Student: The target is the pyrroline-5-carboxylate reductase dimerization domain-containing protein from Faecalibaculum rodentium.

Target sequence: MHWCIAAGFTDRKLRPLLPDDCESLCVMPNTPIRVGQGILVWETGSTLSADMEAKLAELFGPIALIVPVDSEHMDIAGAIAGCSPAFAAMFIEALSDAGVKYGLQRAQALEMAARVLEGTGALFMADHNHPGVMKDSVCSPGGTTIRGVSQLEKDGFRGDIIDAVDAVMNRQ

Starting binder: SNVVSPEILEMADEIARALLRRKEPEELDLWLLGPGDEISVARVKFVKEGDEVDIEIEPYTVEEFKEAVQ

Tutor: The structures here are modelled, so every effect on binding is a prediction, not a measurement.

Student: What does phenylalanine in place of the binder's Glu14 do?

Tutor: The mutant is expected to be a weaker binder, so the starting design remains the parent. Glu14, in the first helix, rests against the target's Pro29 and Ile33. The mutant cannot be placed reliably on the target, leaving no new contacts to explain the loss.

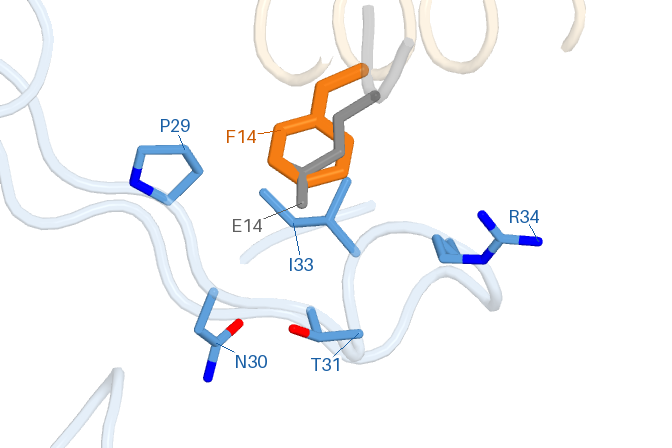
Phenylalanine (orange) in place of Glu14 (gray), with target residues in blue, including Pro29, Ile33 and Arg34. Here and below, any dashes link polar atoms that lie close in one sampled model; the description keeps to bonds found in a majority of the models.

Student: And lysine in place of Arg21, with leucine in place of Ile39?

Tutor: This is expected to be a stronger binder, and it becomes the parent. Lys21, in the first helix, still meets the target's Ile63, and Leu39, in a loop, still meets its Phe9 and Leu17. Elsewhere, binder Met11 gains target Ile5, Ala6 and Ala7, while binder Leu30 loses target Trp3. Leucine's shape may suit its hydrophobic patch better, but neither replacement can be credited alone.

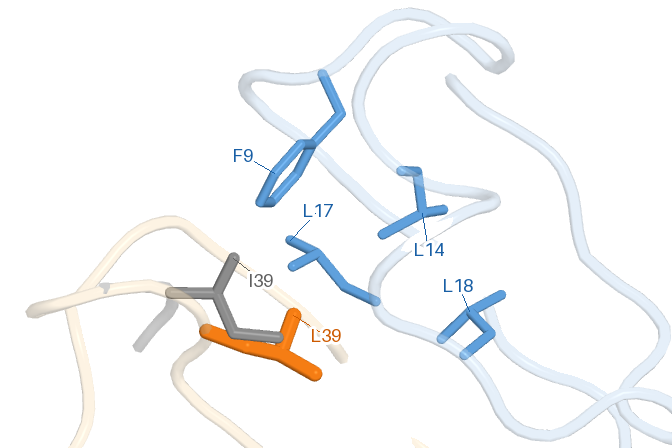
Leucine in place of Ile39, with target Phe9, Leu14, Leu17 and Leu18.

Student: What about glutamine in place of Met11 and methionine in place of Leu32?

Tutor: A much weaker binder is expected. In the parent, helical Met11 lies along target Ile5 to Ala7, and Leu32, in the first strand, also touches that Ile5. The mutant has no dependable placement. Polar glutamine may suit this nonpolar surface poorly, though either change could be responsible.

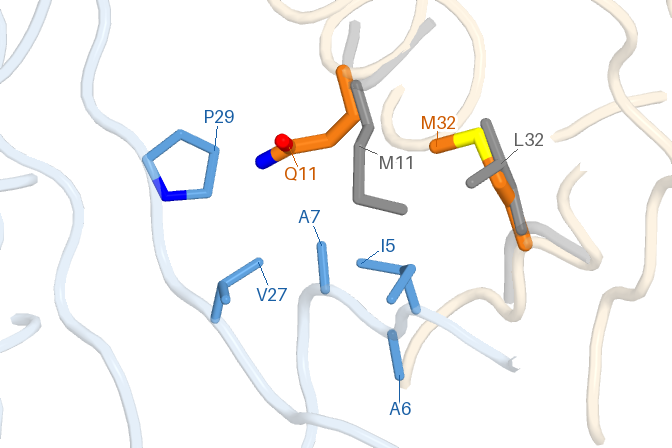
Glutamine in place of Met11 and methionine in place of Leu32, overlaid on the parent's pose, with target Ile5, Ala6 and Ala7.

Student: Isoleucine in place of Val41?

Tutor: It is expected to be a weaker binder. Val41, in the second strand, has no consistent contact with the target, and the mutant's placement is uncertain, so contacts do not explain this result.

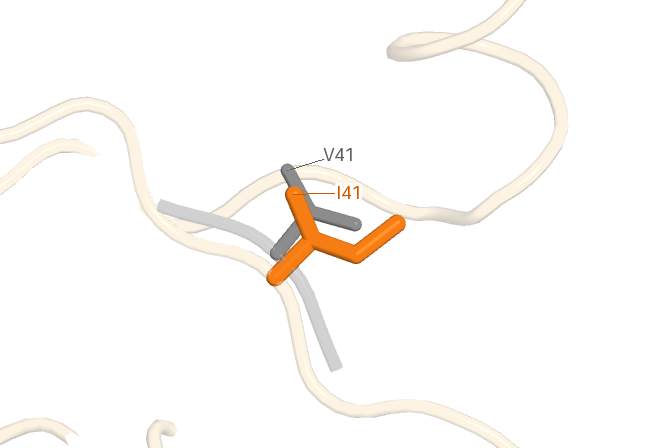
Isoleucine in place of Val41, with no target residue near enough to draw.

Student: How about isoleucine in place of Val69?

Tutor: Predicted binding is about the same, and the parent stays. Both side chains, at the end of the second helix, touch target His2, Pro19 and Cys22. A backbone hydrogen bond to that His2 appears, but binder Trp31 loses its packing against it, and binder Phe65 loses target Pro19. These changes may cancel.

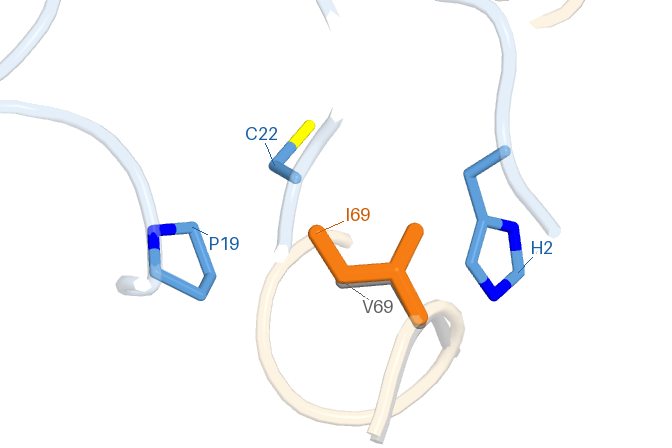
Isoleucine in place of Val69, with target His2, Pro19 and Cys22.

Student: What does phenylalanine in place of Glu14 do in the current parent?

Tutor: Here it is expected to make a stronger binder, and it is kept. The ring retains target Pro29 and Ile33 and adds Leu40, Phe60 and Ile63, plausibly filling a hydrophobic pocket that glutamate cannot. Binder Met11 trades target Ala6 and Ala7 for Val27 and Phe60, and binder Leu30 regains target Trp3. The same replacement is unfavorable without Lys21 and Leu39, so its effect depends on the rest of the binder.

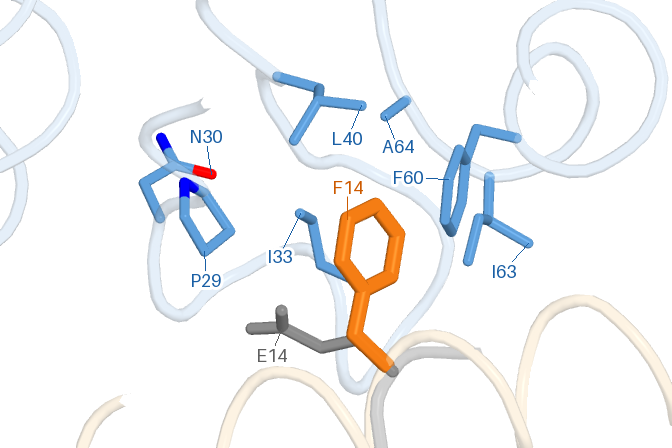
Phenylalanine in place of Glu14, with target Pro29, Ile33, Leu40, Phe60 and Ile63.

Student: And lysine in place of Pro35?

Tutor: That mutant is expected to be a far weaker binder. This loop position keeps target Gly8 and Phe9 and gains a backbone hydrogen bond with Ala7, but its new positive charge sits near the target's Lys13. Repulsion and the loss of proline's rigidity may both contribute. Binder Met11 also loses target Phe60, and binder Leu33 loses target Leu14.

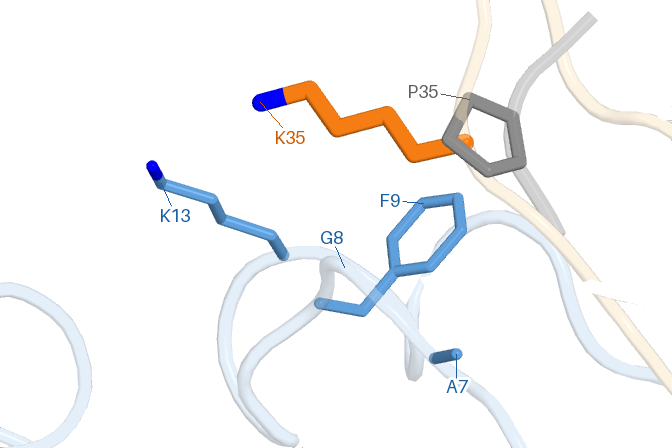
Lysine in place of Pro35, with target Ala7, Gly8, Phe9 and Lys13.

Student: Tryptophan in place of Gly34?

Tutor: The expectation is a weaker binder. Gly34, in the first strand, only grazes target Ala7 and Phe9. Tryptophan settles against that Ala7, but binder Leu33 loses target Leu14, and binder Met11 shifts from target Val27 and Phe60 back to Ala6 and Ala7. The bulk may disturb neighboring packing.

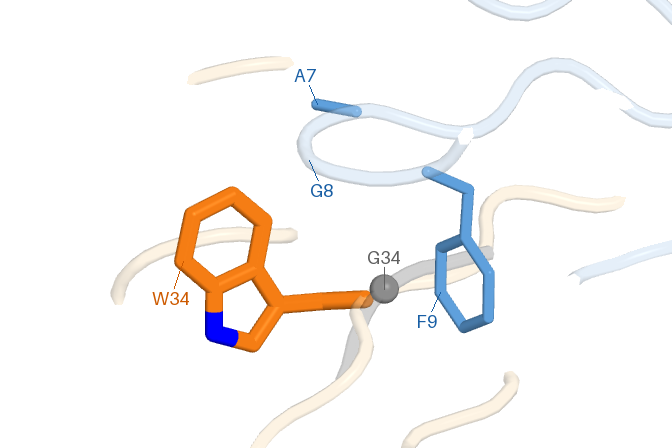
Tryptophan in place of Gly34, with target Ala7, Gly8 and Phe9.

Student: What about alanine in place of Pro35, with glycine in place of Glu38?

Tutor: This pair is expected to give a weaker binder. Ala35 keeps target Gly8 and Phe9 and adds a backbone hydrogen bond with Ala7, while Gly38 gives up a faint touch on target Leu17. Binder Leu33 again loses target Leu14. No positive charge is added here, so a looser loop is a possible cause, through either replacement.

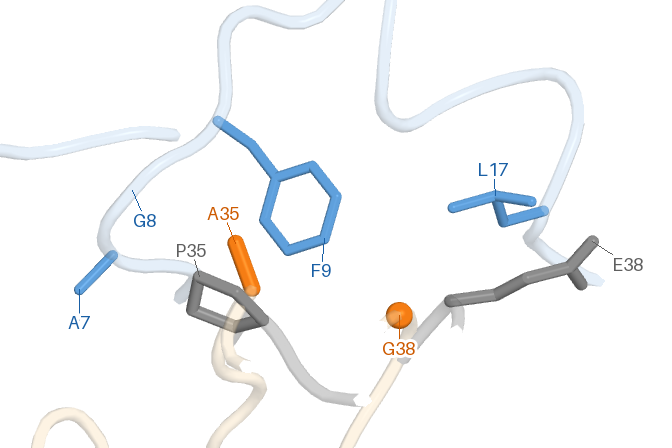
Alanine in place of Pro35 and glycine in place of Glu38, with target Ala7, Gly8, Phe9 and Leu17.

Student: Glutamine in place of Lys66 and histidine in place of Val69?

Tutor: The mutant is expected to bind much like the parent, which stays. Gln66 only brushes target Pro19, where lysine packs, and His69 keeps that proline but loses target His2 and Cys22. This end of the second helix seems tolerant.

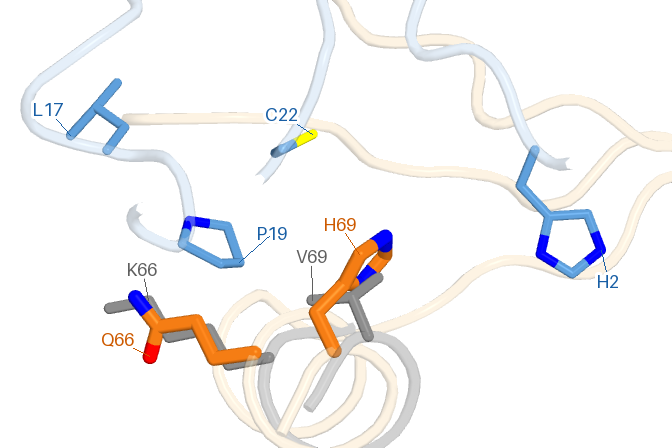
Glutamine in place of Lys66 and histidine in place of Val69, with target His2, Leu17, Pro19 and Cys22.

Student: How does tryptophan in place of Met11 fare?

Tutor: It is expected to be a weaker binder. Tryptophan keeps target Val27, Pro29 and Phe60 and adds Ala7 and Leu40, but loses Ile5. Binder Val69 also loses target Cys22. Flexible methionine may fit this space better than a broad, rigid ring.

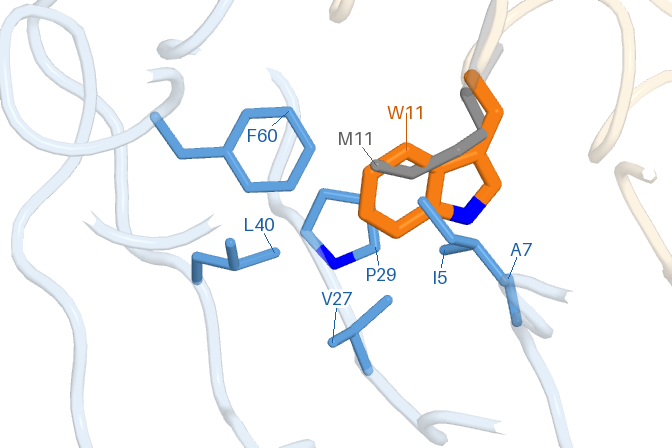
Tryptophan in place of Met11, with target Ile5, Ala7, Val27, Pro29, Leu40 and Phe60.

Student: And asparagine in place of Leu28, with phenylalanine in place of Ala68?

Tutor: Expect a far weaker binder. Leu28, in the first strand, lightly touches target Lys55 and Leu59, and Ala68, in the second helix, just reaches target His2. These marginal contacts do not explain the loss, and the mutant has no reliable bound arrangement.

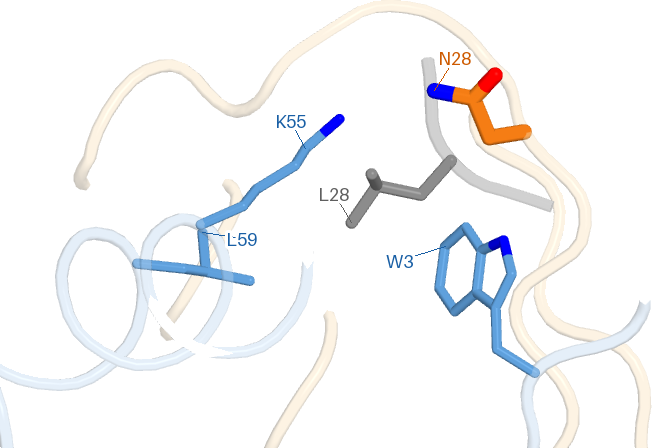
Asparagine in place of Leu28, overlaid on the parent's pose, with target Trp3, Lys55 and Leu59.

Student: Tyrosine in place of Asp13 and glutamine in place of Lys21?

Tutor: Expected binding is essentially unchanged, so neither is kept. In the first helix, Asp13 skims target Arg34, whereas tyrosine finds no steady partner. Gln21 meets target Ile63 as lysine does, suggesting that a charge is unnecessary there.

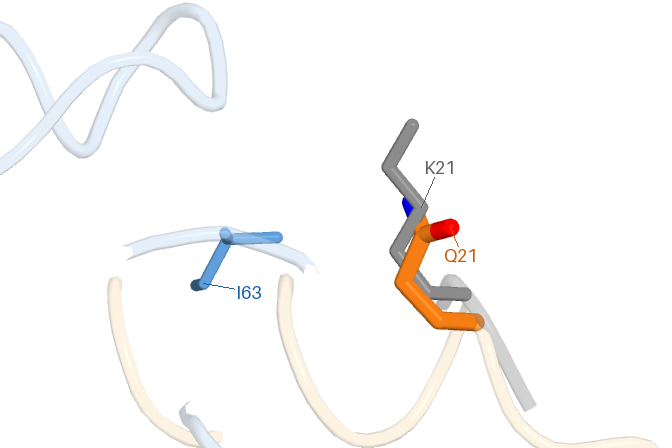
Glutamine in place of Lys21, with target Ile63.

Student: What about tryptophan in place of Phe14 and tyrosine in place of Lys21?

Tutor: Together they are expected to give a stronger binder, the new parent. Trp14 touches the same pocket residues as phenylalanine, and Tyr21 reaches target Pro62 as well as Ile63. Binder Met11 exchanges target Val27 and Phe60 for Ala6 and Ala7. The larger side chains may cover more hydrophobic surface, though their contributions cannot be separated.

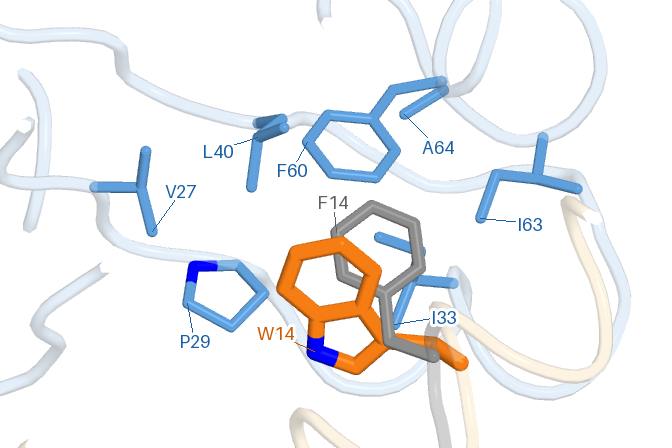
Tryptophan in place of Phe14, with target Pro29, Ile33, Leu40, Phe60 and Ile63.

Student: Phenylalanine in place of Trp14, with isoleucine in place of Leu39?

Tutor: A much weaker binder is expected. Both positions keep their target partners, although binder Leu33 loses target Leu14. The contacts say little about so large a drop; exact shape may matter at either position or both.

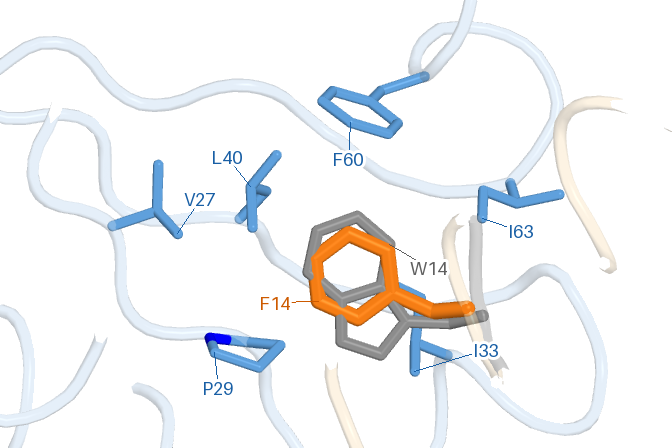
Phenylalanine in place of Trp14, with target Pro29, Ile33, Leu40, Phe60 and Ile63.

Student: And lysine in place of Pro35 in this parent?

Tutor: It is expected to be a weaker binder. Proline rests on target Gly8; lysine adds target Phe9 but again approaches Lys13, and binder Leu33 loses target Leu14. Repulsion or a looser loop remains plausible.

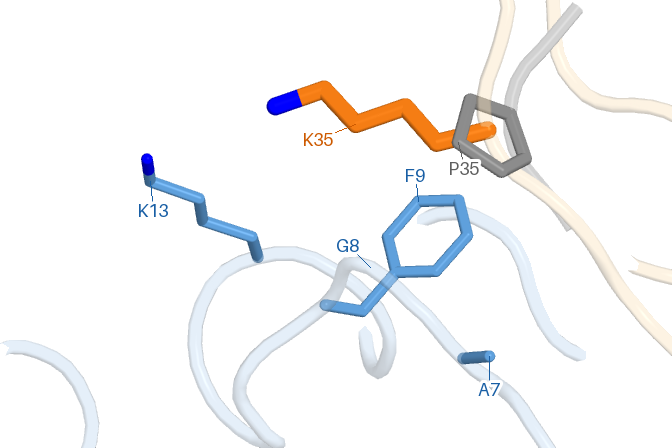
Lysine in place of Pro35, with target Ala7, Gly8, Phe9 and Lys13.

Student: Which design is best overall?

Tutor: The one carrying tryptophan in place of Glu14, tyrosine in place of Arg21 and leucine in place of Ile39. It is expected to be a far stronger binder than the starting design, and its interface is modelled with confidence.

Final binder: SNVVSPEILEMADWIARALLYRKEPEELDLWLLGPGDELSVARVKFVKEGDEVDIEIEPYTVEEFKEAVQ

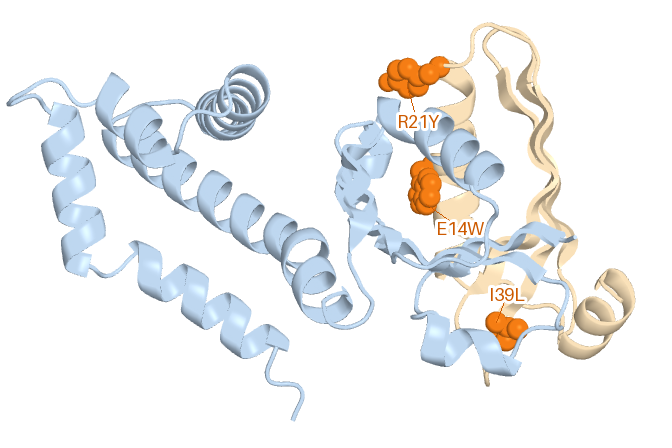
The final complex, with the target pale blue, the binder pale orange and side chains that differ from the start as orange spheres.

Student: What does this target want from a binder?

Tutor: The predictions favor backbone strand pairing flanked by hydrophobic packing. Binder Trp31 and Leu33 pair with target Trp3, Ile5 and Ala7. The first helix lays Ile15, Ala18 and Leu19 against the target's Leu59, Phe60 and Ile63, while binder Arg22 forms a salt bridge with target Glu58 and binder Phe65 covers the patch around target Leu18.

The favored combination on the binder is a large aromatic at 14 for the pocket between target Pro29 and Phe60, tyrosine at 21, and leucine at 39 against target Phe9 and Leu17. It retains flexible Met11, small Gly34 and rigid Pro35, while positions 13, 66 and 69 appear more forgiving. The predictions argue against tryptophan at 11 or 34, a lysine near target Lys13, and assuming that residues with little target contact, such as binder Val41, are free to change.